Target, the DUF7660 domain-containing protein from Acinetobacter (possibly one domain of it): MNKLNETVEKINTKEDFLEFTQILIEDFSLNKWENNNLADYLEGINSWVDDMDGYFENMKDFDALEKIKKNQLDWKILAKILLAATMYE

Starting design, a 71-residue minibinder: MILTIKEVKKLKRKLKKNLGPEEKKYFKKFNFYYTIYLLAKRDGDDDKAEEYFKLMQRAVIIIEILKKKRQ

Predicted starting complex, target first:
């Protein structure tokens, strides 16, 4: 069982992000994604980004929320988008 | 209450129908919780999956109450 949710929370650097995405690539082969083709995955990214202010507010992740309000991304937020897009419809 | 993925998808389609603005807010919360539930199940984190499943149920109840008040 990979621990993608735990891995994503530990991301700080570019190198952490690269490691995360390698695990995510392998996960596509090991587990069923709701968004399992390119078009659906891109739509998942679009929909999550449209909604994620509400998500971070709901989860009380104020660090992420502050960055998004400033039109800023970091490696962790980017990885969270990629992770959520596997399932978010 | 234990629902299968298939049952949750059927519920999602039913809830999506005839949503007013306030119900749409809680439908979005339902979708957040469902996504986290799926991610937790993939990780084998049963405690987190149970927590977010309960939050899904709460969101459903709120949606149904709001729909009833609007009628």
């Amino acid at each position: 069982m990979n621990k993608l949710n735990e891995t994503v929370e530990k991301i700080n650097t570019k190198e952490d992000f690269l490691e995360f995405t390698q695990i995510l690539i392998e996960d596509f082969s090991l587990n069923k994604w709701e968004n399992n083709n390119l078009a659906d995955y891109l739509e998942g990214i679009n929909s999550w980004v449209d909604d994620m202010d509400g998500y971070f507010e709901n989860m009380k992740d104020f660090d992420a929320l502050e960055k998004i309000k400033k039109n800023q991304l970091d490696w962790k937020i980017l990885a969270k988008i990629l992770l959520a897009a596997t399932m978010y419809e | 209450m234990i629902l299968t993925i298939k049952e949750v998808k059927k519920l999602k389609r039913k809830l999506k129908k005839n949503l007013g603005p306030e119900e749409k807010k809680y439908f979005k919360k339902f979708n957040f919780y469902y996504t986290i539930y799926l991610l937790a199940k993939r990780d084998g984190d049963d405690d987190k999956a149970e927590e977010y499943f309960k939050l899904m149920q709460r969101a459903v109840i709120i949606i149904e109450i709001l729909k009833k008040k609007r009628q």

The site is a largely helical surface where target W48, Y55, M59, L83, M87 and Y88 form a hydrophobic patch, bordered by acidic D27, E34, D51 and E89. The starting binder lays its second helix across this patch, while lysines on its first helix reach the acidic border. All structures and mutational effects here come from computational prediction, not from measurement.

## Variant 1: positions 29 and 42

The binder's second helix receives K to Q at position 29 and R to K at position 42. K29 hydrogen-bonds to target N58, while R42 forms a salt bridge with target D27 and a hydrogen bond to T86. The pair is predicted to diminish binding sharply, and no reliable complex emerges. Lysine may be unable to reproduce arginine's branched hydrogen bonding, although either mutation could be responsible.

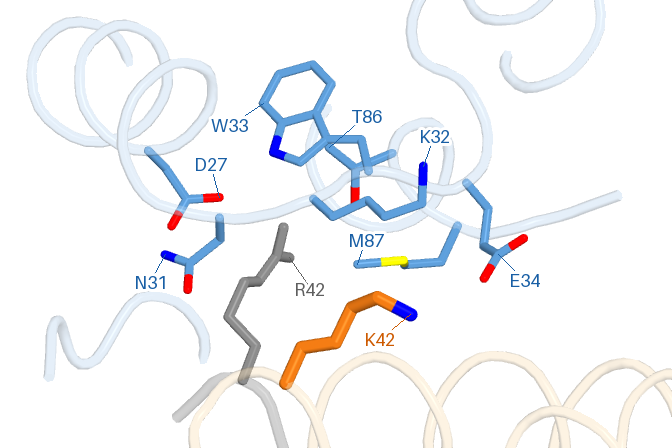
R to K at position 42, overlaid on the earlier pose, with the old side chain gray, the new one orange and target residues, including D27 and T86, blue. In every panel, a dashed line is a polar contact in that particular model; the discussion ignores those that don't recur across predictions.

## Variant 2: position 9

K to Y at position 9 replaces a first-helix lysine paired with target E34. The mutation is predicted to be deleterious. The binder's placement becomes uncertain, suggesting that this charge pair helps to orient the starting design.

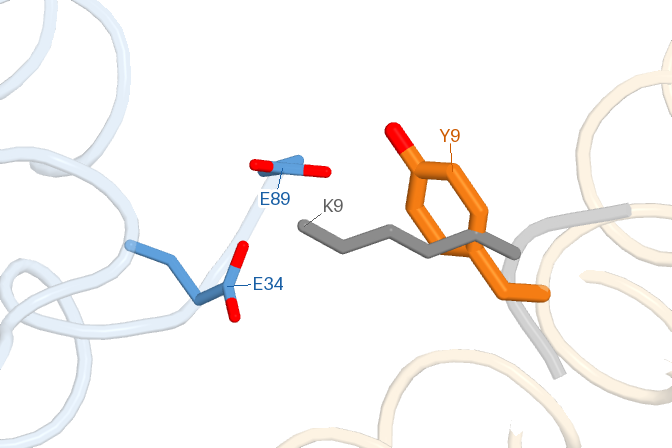
K to Y at position 9, near target E34 and E89.

## Variant 3: positions 9 and 43

K to H at position 9 accompanies D to Y at position 43. K9 pairs with target E34, and D43 hydrogen-bonds to the target backbone at L4 and N5. Binding is predicted to diminish, with no dependable pose. Losing either polar attachment could account for this.

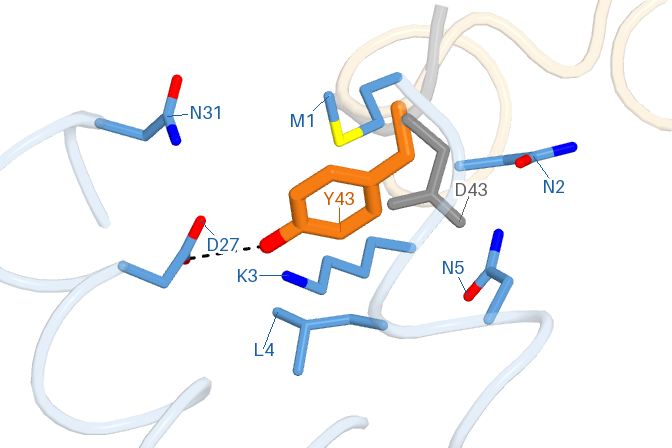
D to Y at position 43, near target K3, L4 and N5.

## Variant 4: positions 32 and 36

This variant combines F to H at position 32 with I to L at position 36. F32 sits among target W48, D51, G54, Y55 and Y88, and I36 touches target Y55 and M59. The combination is predicted to be deleterious, and its docking is unresolved. A polar histidine may suit this aromatic surface poorly, but its effect is not isolated.

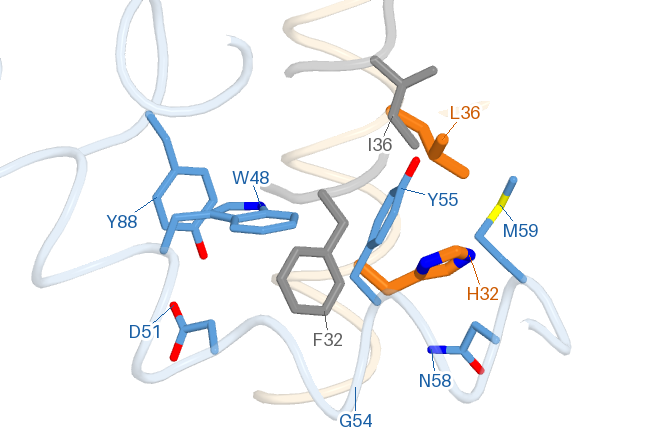
F to H at position 32 and I to L at position 36, near target W48, Y55, M59 and Y88.

## Variant 5: position 33

Y to N at position 33 removes a ring that touches and hydrogen-bonds to target N58. The change is predicted to be neutral, so the starting design remains the running best. Binder N33 makes no lasting contact and I36 loses target M59, which suggests that the tyrosine's interaction is dispensable.

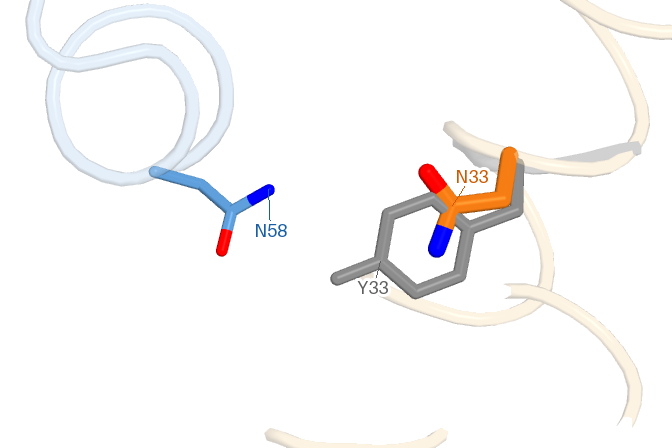
Y to N at position 33, beside target N58.

## Variant 6: position 36

I to L at position 36 is now made alone, at the residue facing target Y55 and M59. It is predicted to boost binding, and the variant becomes the running best. Leucine keeps both partners, while binder Y52 loses touch with target M59. Its different branching may fit better or favor the helix. The result also points to histidine as the liability in variant 4.

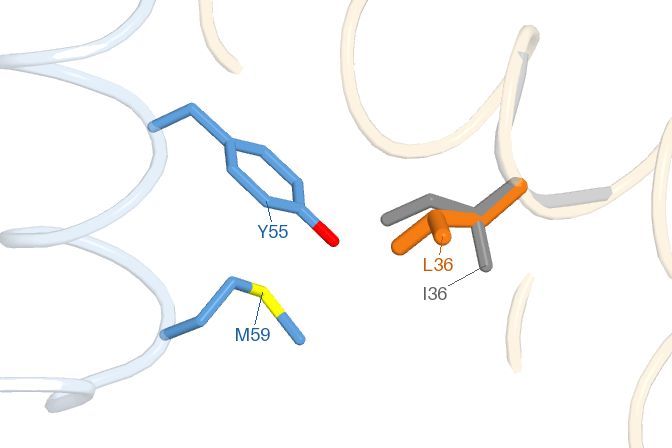
I to L at position 36, against target Y55 and M59.

## Variant 7: positions 28 and 38

The mutations are K to N at position 28 and L to R at position 38. K28 pairs with target D51, and L38 rests against target E34 and M87. Together they are predicted to diminish binding. Binder N28 has no stable partner, whereas R38 forms a salt bridge with target E34 and stays against M87. The new charge pair apparently fails to offset the loss of the old one or of leucine's nonpolar surface.

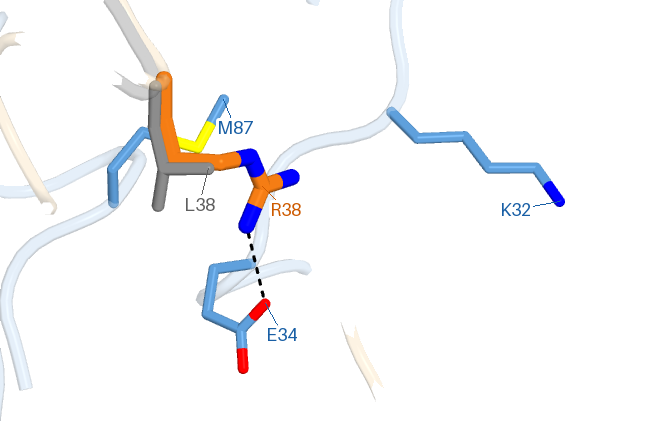
L to R at position 38, near target E34 and M87.

## Variant 8: positions 33 and 42

Y to I at position 33 comes with R to Q at position 42. Y33 bonds to target N58, and R42 engages target D27, N31, T86 and M87. The variant is predicted to be strongly deleterious and has no well-defined pose. Because position 33 tolerates asparagine, the lost arginine salt bridge is the likelier cause, though isoleucine is untested alone.

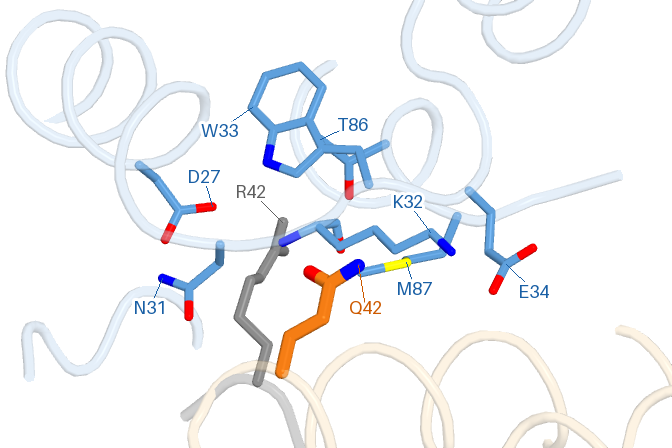
R to Q at position 42, overlaid on the earlier pose near target D27, N31 and T86.

## Variant 9: position 39

L to Y at position 39 enlarges a residue that lies against target L83 and M87 and bonds through its backbone to target N5. Binding is predicted to diminish greatly. Tyrosine contacts target N5 and L83, and the binder moves, breaking the salt bridges from its K9 and K28 to target E34 and D51. The ring seems too bulky for the interface as it is arranged here.

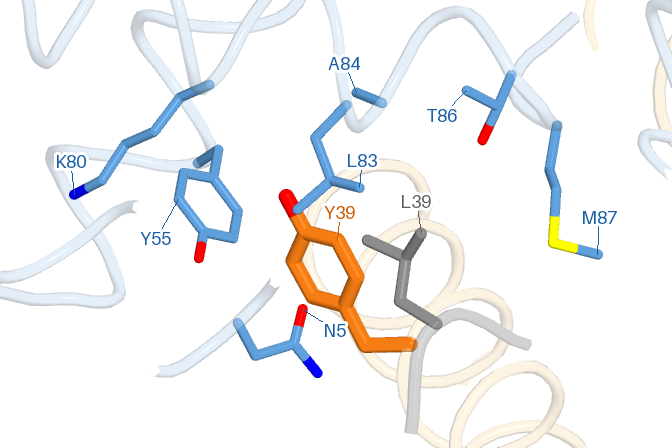
L to Y at position 39, near target N5, L83 and M87.

## Variant 10: position 32

F to Y at position 32 adds a hydroxyl to the ring lodged among target D51, G54, Y55 and Y88. This is predicted to be deleterious. The ring relocates to target Y55, N58 and M59, and the binder shifts, separating its N31 from target Y88 and its K28 from target D51. The hydroxyl probably fits poorly in the original niche, and this sequence seems ill suited to the alternative pose.

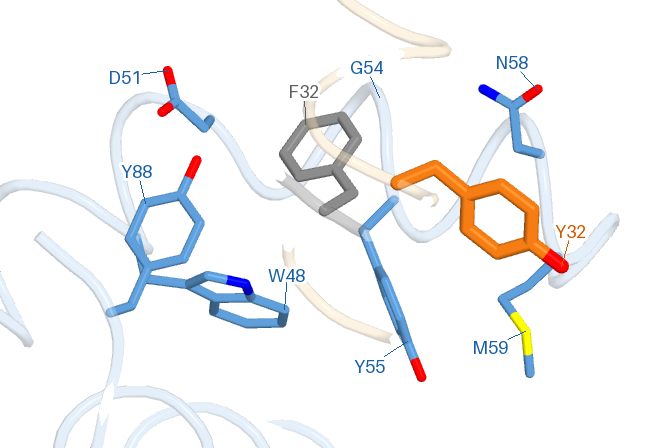
F to Y at position 32, near target Y55, N58, M59 and Y88.

## Variant 11: positions 28 and 32

K to G at position 28 removes the partner of target D51, and F to L at position 32 removes the ring beside target Y55 and Y88. The predicted effect is severely deleterious. In a displaced pose, the backbone of binder G28 bonds to target N58, and L32 meets target Y55, N58 and M59. Lost charge, a smaller hydrophobic surface and glycine's weak helix propensity may all contribute.

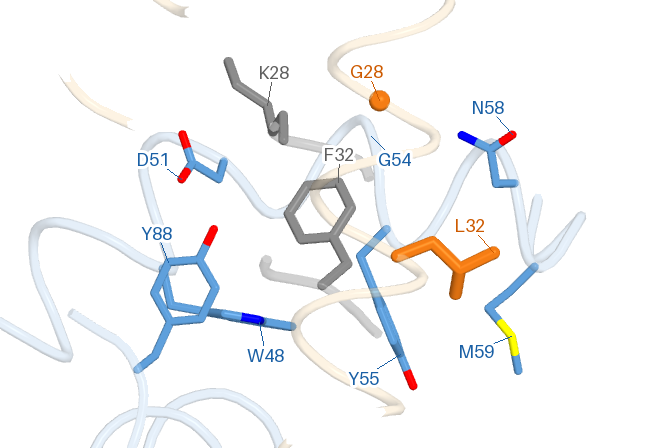
K to G at position 28 and F to L at position 32, near target D51, Y55 and N58.

## Variant 12: position 61

I to L at position 61 alters a third-helix residue with no persistent target contact. The mutation is predicted to be neutral and is not retained. Leucine also stays clear of the target, which likely explains the result, although binder R42 gains a contact with target L4.

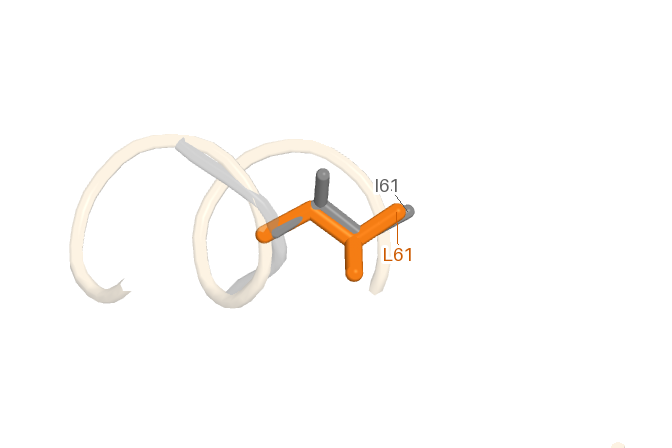
I to L at position 61, with no target residue close enough to draw.

## Variant 13: positions 35 and 39

T to R at position 35 is paired with L to Y at position 39. T35 touches target M87 and Y88, and L39 touches target L83 and M87. The pair is predicted to diminish binding markedly, leaving no credible pose. Arginine may crowd the hydrophobic patch, but the tyrosine alone is already very costly in this background.

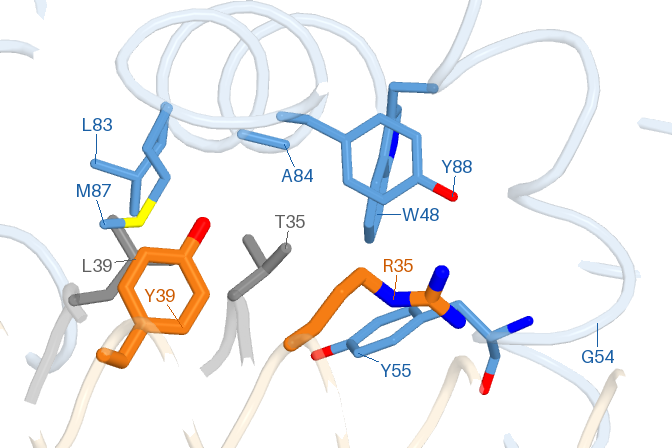
T to R at position 35 and L to Y at position 39, near target L83, M87 and Y88.

## Variant 14: positions 31 and 32

N to A at position 31 joins F to Y at position 32. Both old residues touch target Y88, and F32 also meets target D51, G54 and Y55. The pair is predicted to be beneficial, and both mutations enter the running best.

The binder repositions, with Y32 against target Y55, N58 and M59, and A31 only grazing target D51 and Y88. Binder K9 gains a salt bridge to target E89 and K12 a hydrogen bond to target S47, while K28 releases target D51. Comparison with variant 10 shows that alanine makes the difference when Y32 is present. Its small, helix-favoring side chain plausibly lets the shifted helix settle.

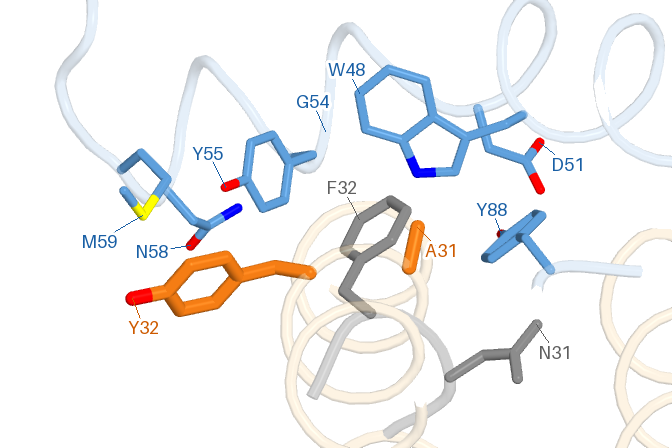
N to A at position 31 and F to Y at position 32, near target D51, Y55, M59 and Y88.

## Variant 15: position 16

K to R at position 16 changes a first-helix lysine that now pairs with target D50 and D51. The substitution is predicted to diminish binding. Arginine keeps those salt bridges, and binder A31 settles against target D51, so the contacts do not explain the loss.

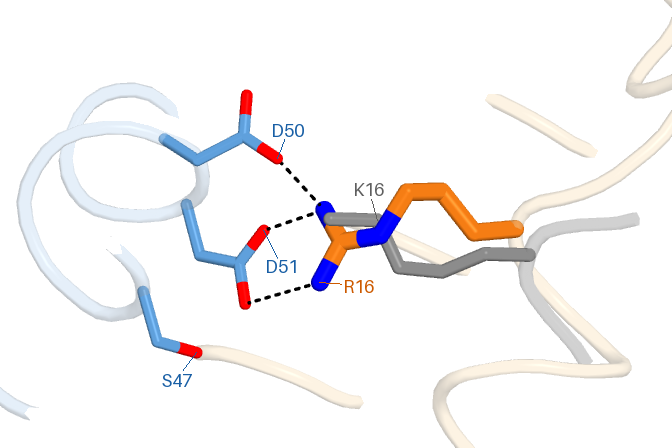
K to R at position 16, near target S47, D50 and D51.

## Variant 16: position 39

L to Y at position 39 returns, in a background where leucine only brushes target L83. Here it is predicted to boost binding and is carried forward. Tyrosine reaches target N5, L83 and M87, although binder D43 loses its hydrogen bond to N5. The repositioning in variant 14 has probably opened room for a ring that could not be accommodated in variant 9.

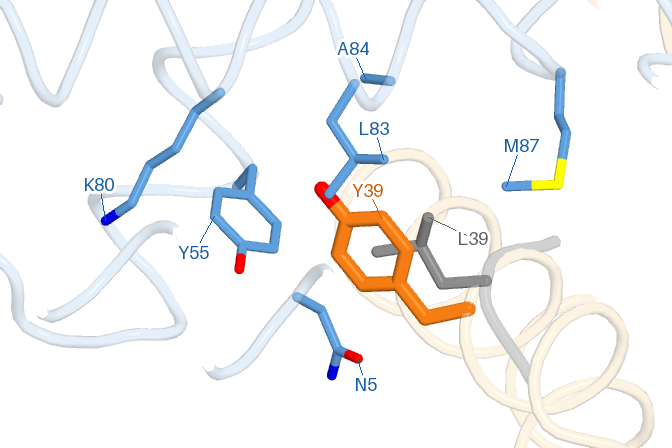
L to Y at position 39, among target N5, Y55, L83 and M87.

## Variant 17: positions 9 and 38

K to V at position 9 is combined with L to M at position 38. K9 now pairs with target E43 and E89, and L38 contacts target M87 and Y88. The variant is predicted to be beneficial and becomes the running best. V9 lies against target E89, which binder K6 and R13 now also engage, and M38 covers target A84 and M87. Flexible methionine may fit this surface better while neighbors take over the lysine's role, but neither mutation is isolated.

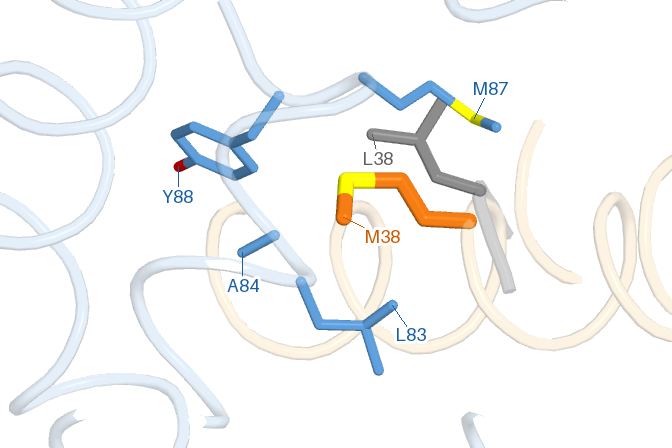
L to M at position 38, near target A84, M87 and Y88.

## Variant 18: positions 34 and 43

The mutations are Y to N at position 34 and D to P at position 43. Y34 leans on target Y88 and bonds to the backbone of E89, while D43 again bonds to target N5. Binding is predicted to diminish steeply. Binder N34 still touches target Y88 and P43 meets target M1 and N2, but the hydrogen bonds are gone. Their loss, or distortion of the helix end by proline, could be responsible.

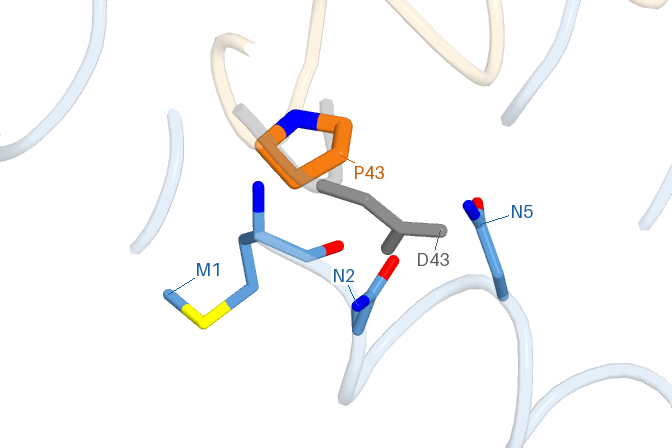
D to P at position 43, near target M1, N2 and N5.

## Variant 19: positions 32 and 42

Y to E at position 32 accompanies R to Q at position 42. Y32 covers target Y55, N58 and M59, and R42 engages target N5, D27, L83 and T86. The pair is predicted to be highly deleterious, and the binder cannot be placed reliably. A charge on the hydrophobic patch and the loss of the salt bridge to D27 are both plausible causes.

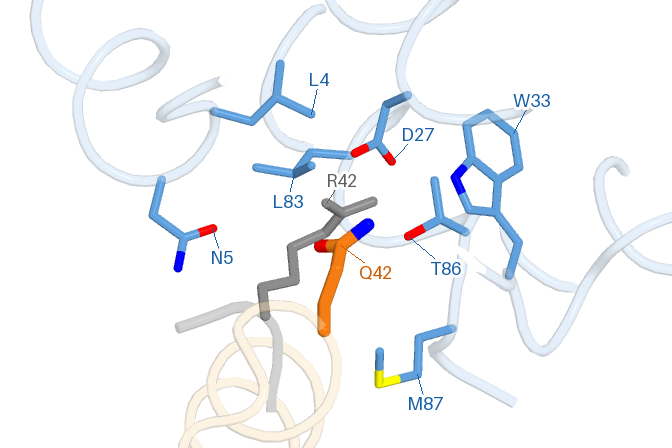
R to Q at position 42, overlaid on the earlier pose near target D27, L83 and T86.

## The resulting design

The overall best design is variant 17: MILTIKEVVKLKRKLKKNLGPEEKKYFKKFAYYYTLYMYAKRDGDDDKAEEYFKLMQRAVIIIEILKKKRQ

It carries V9, A31, Y32, L36, M38 and Y39. Together these mutations are predicted to boost binding greatly over the start, and the interface is modelled with confidence.

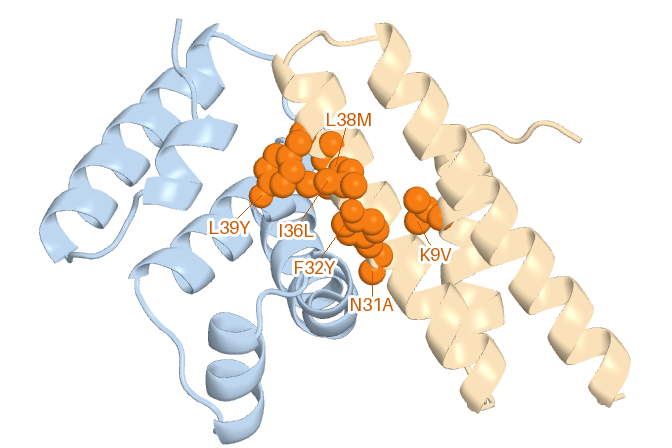
The final complex, with the target pale blue, the binder pale orange and side chains that differ from the start as orange spheres.

The predictions favor a binder helix with an uncharged, largely hydrophobic center over target W48, Y55, M59, L83, A84 and M87. This means leucine at position 36 and a small alanine at 31 paired with tyrosine at 32, alongside T35 and a nonpolar residue such as methionine at 38. Tyrosine at 39 is favored only after the changes at 31 and 32, so side-chain size has to be judged against the current pose.

Around this center, the favored design keeps polar attachments from binder R42 to target D27 and T86, from D43 to target N5, and from Y34 to the backbone of target E89. Its first helix supplies lysines at 6, 12 and 16 for target E89, D50 and D51, with lysine preferred to arginine at 16. Positions 33 and 61 each tolerate the substitution tested alone. The predictions argue against histidine at 32 and against tyrosine at 32 or 39 without the supporting changes. Less directly, since the evidence comes from paired mutations, they discourage replacing R42 or D43, removing the ring at 32, or putting charged residues on the hydrophobic patch.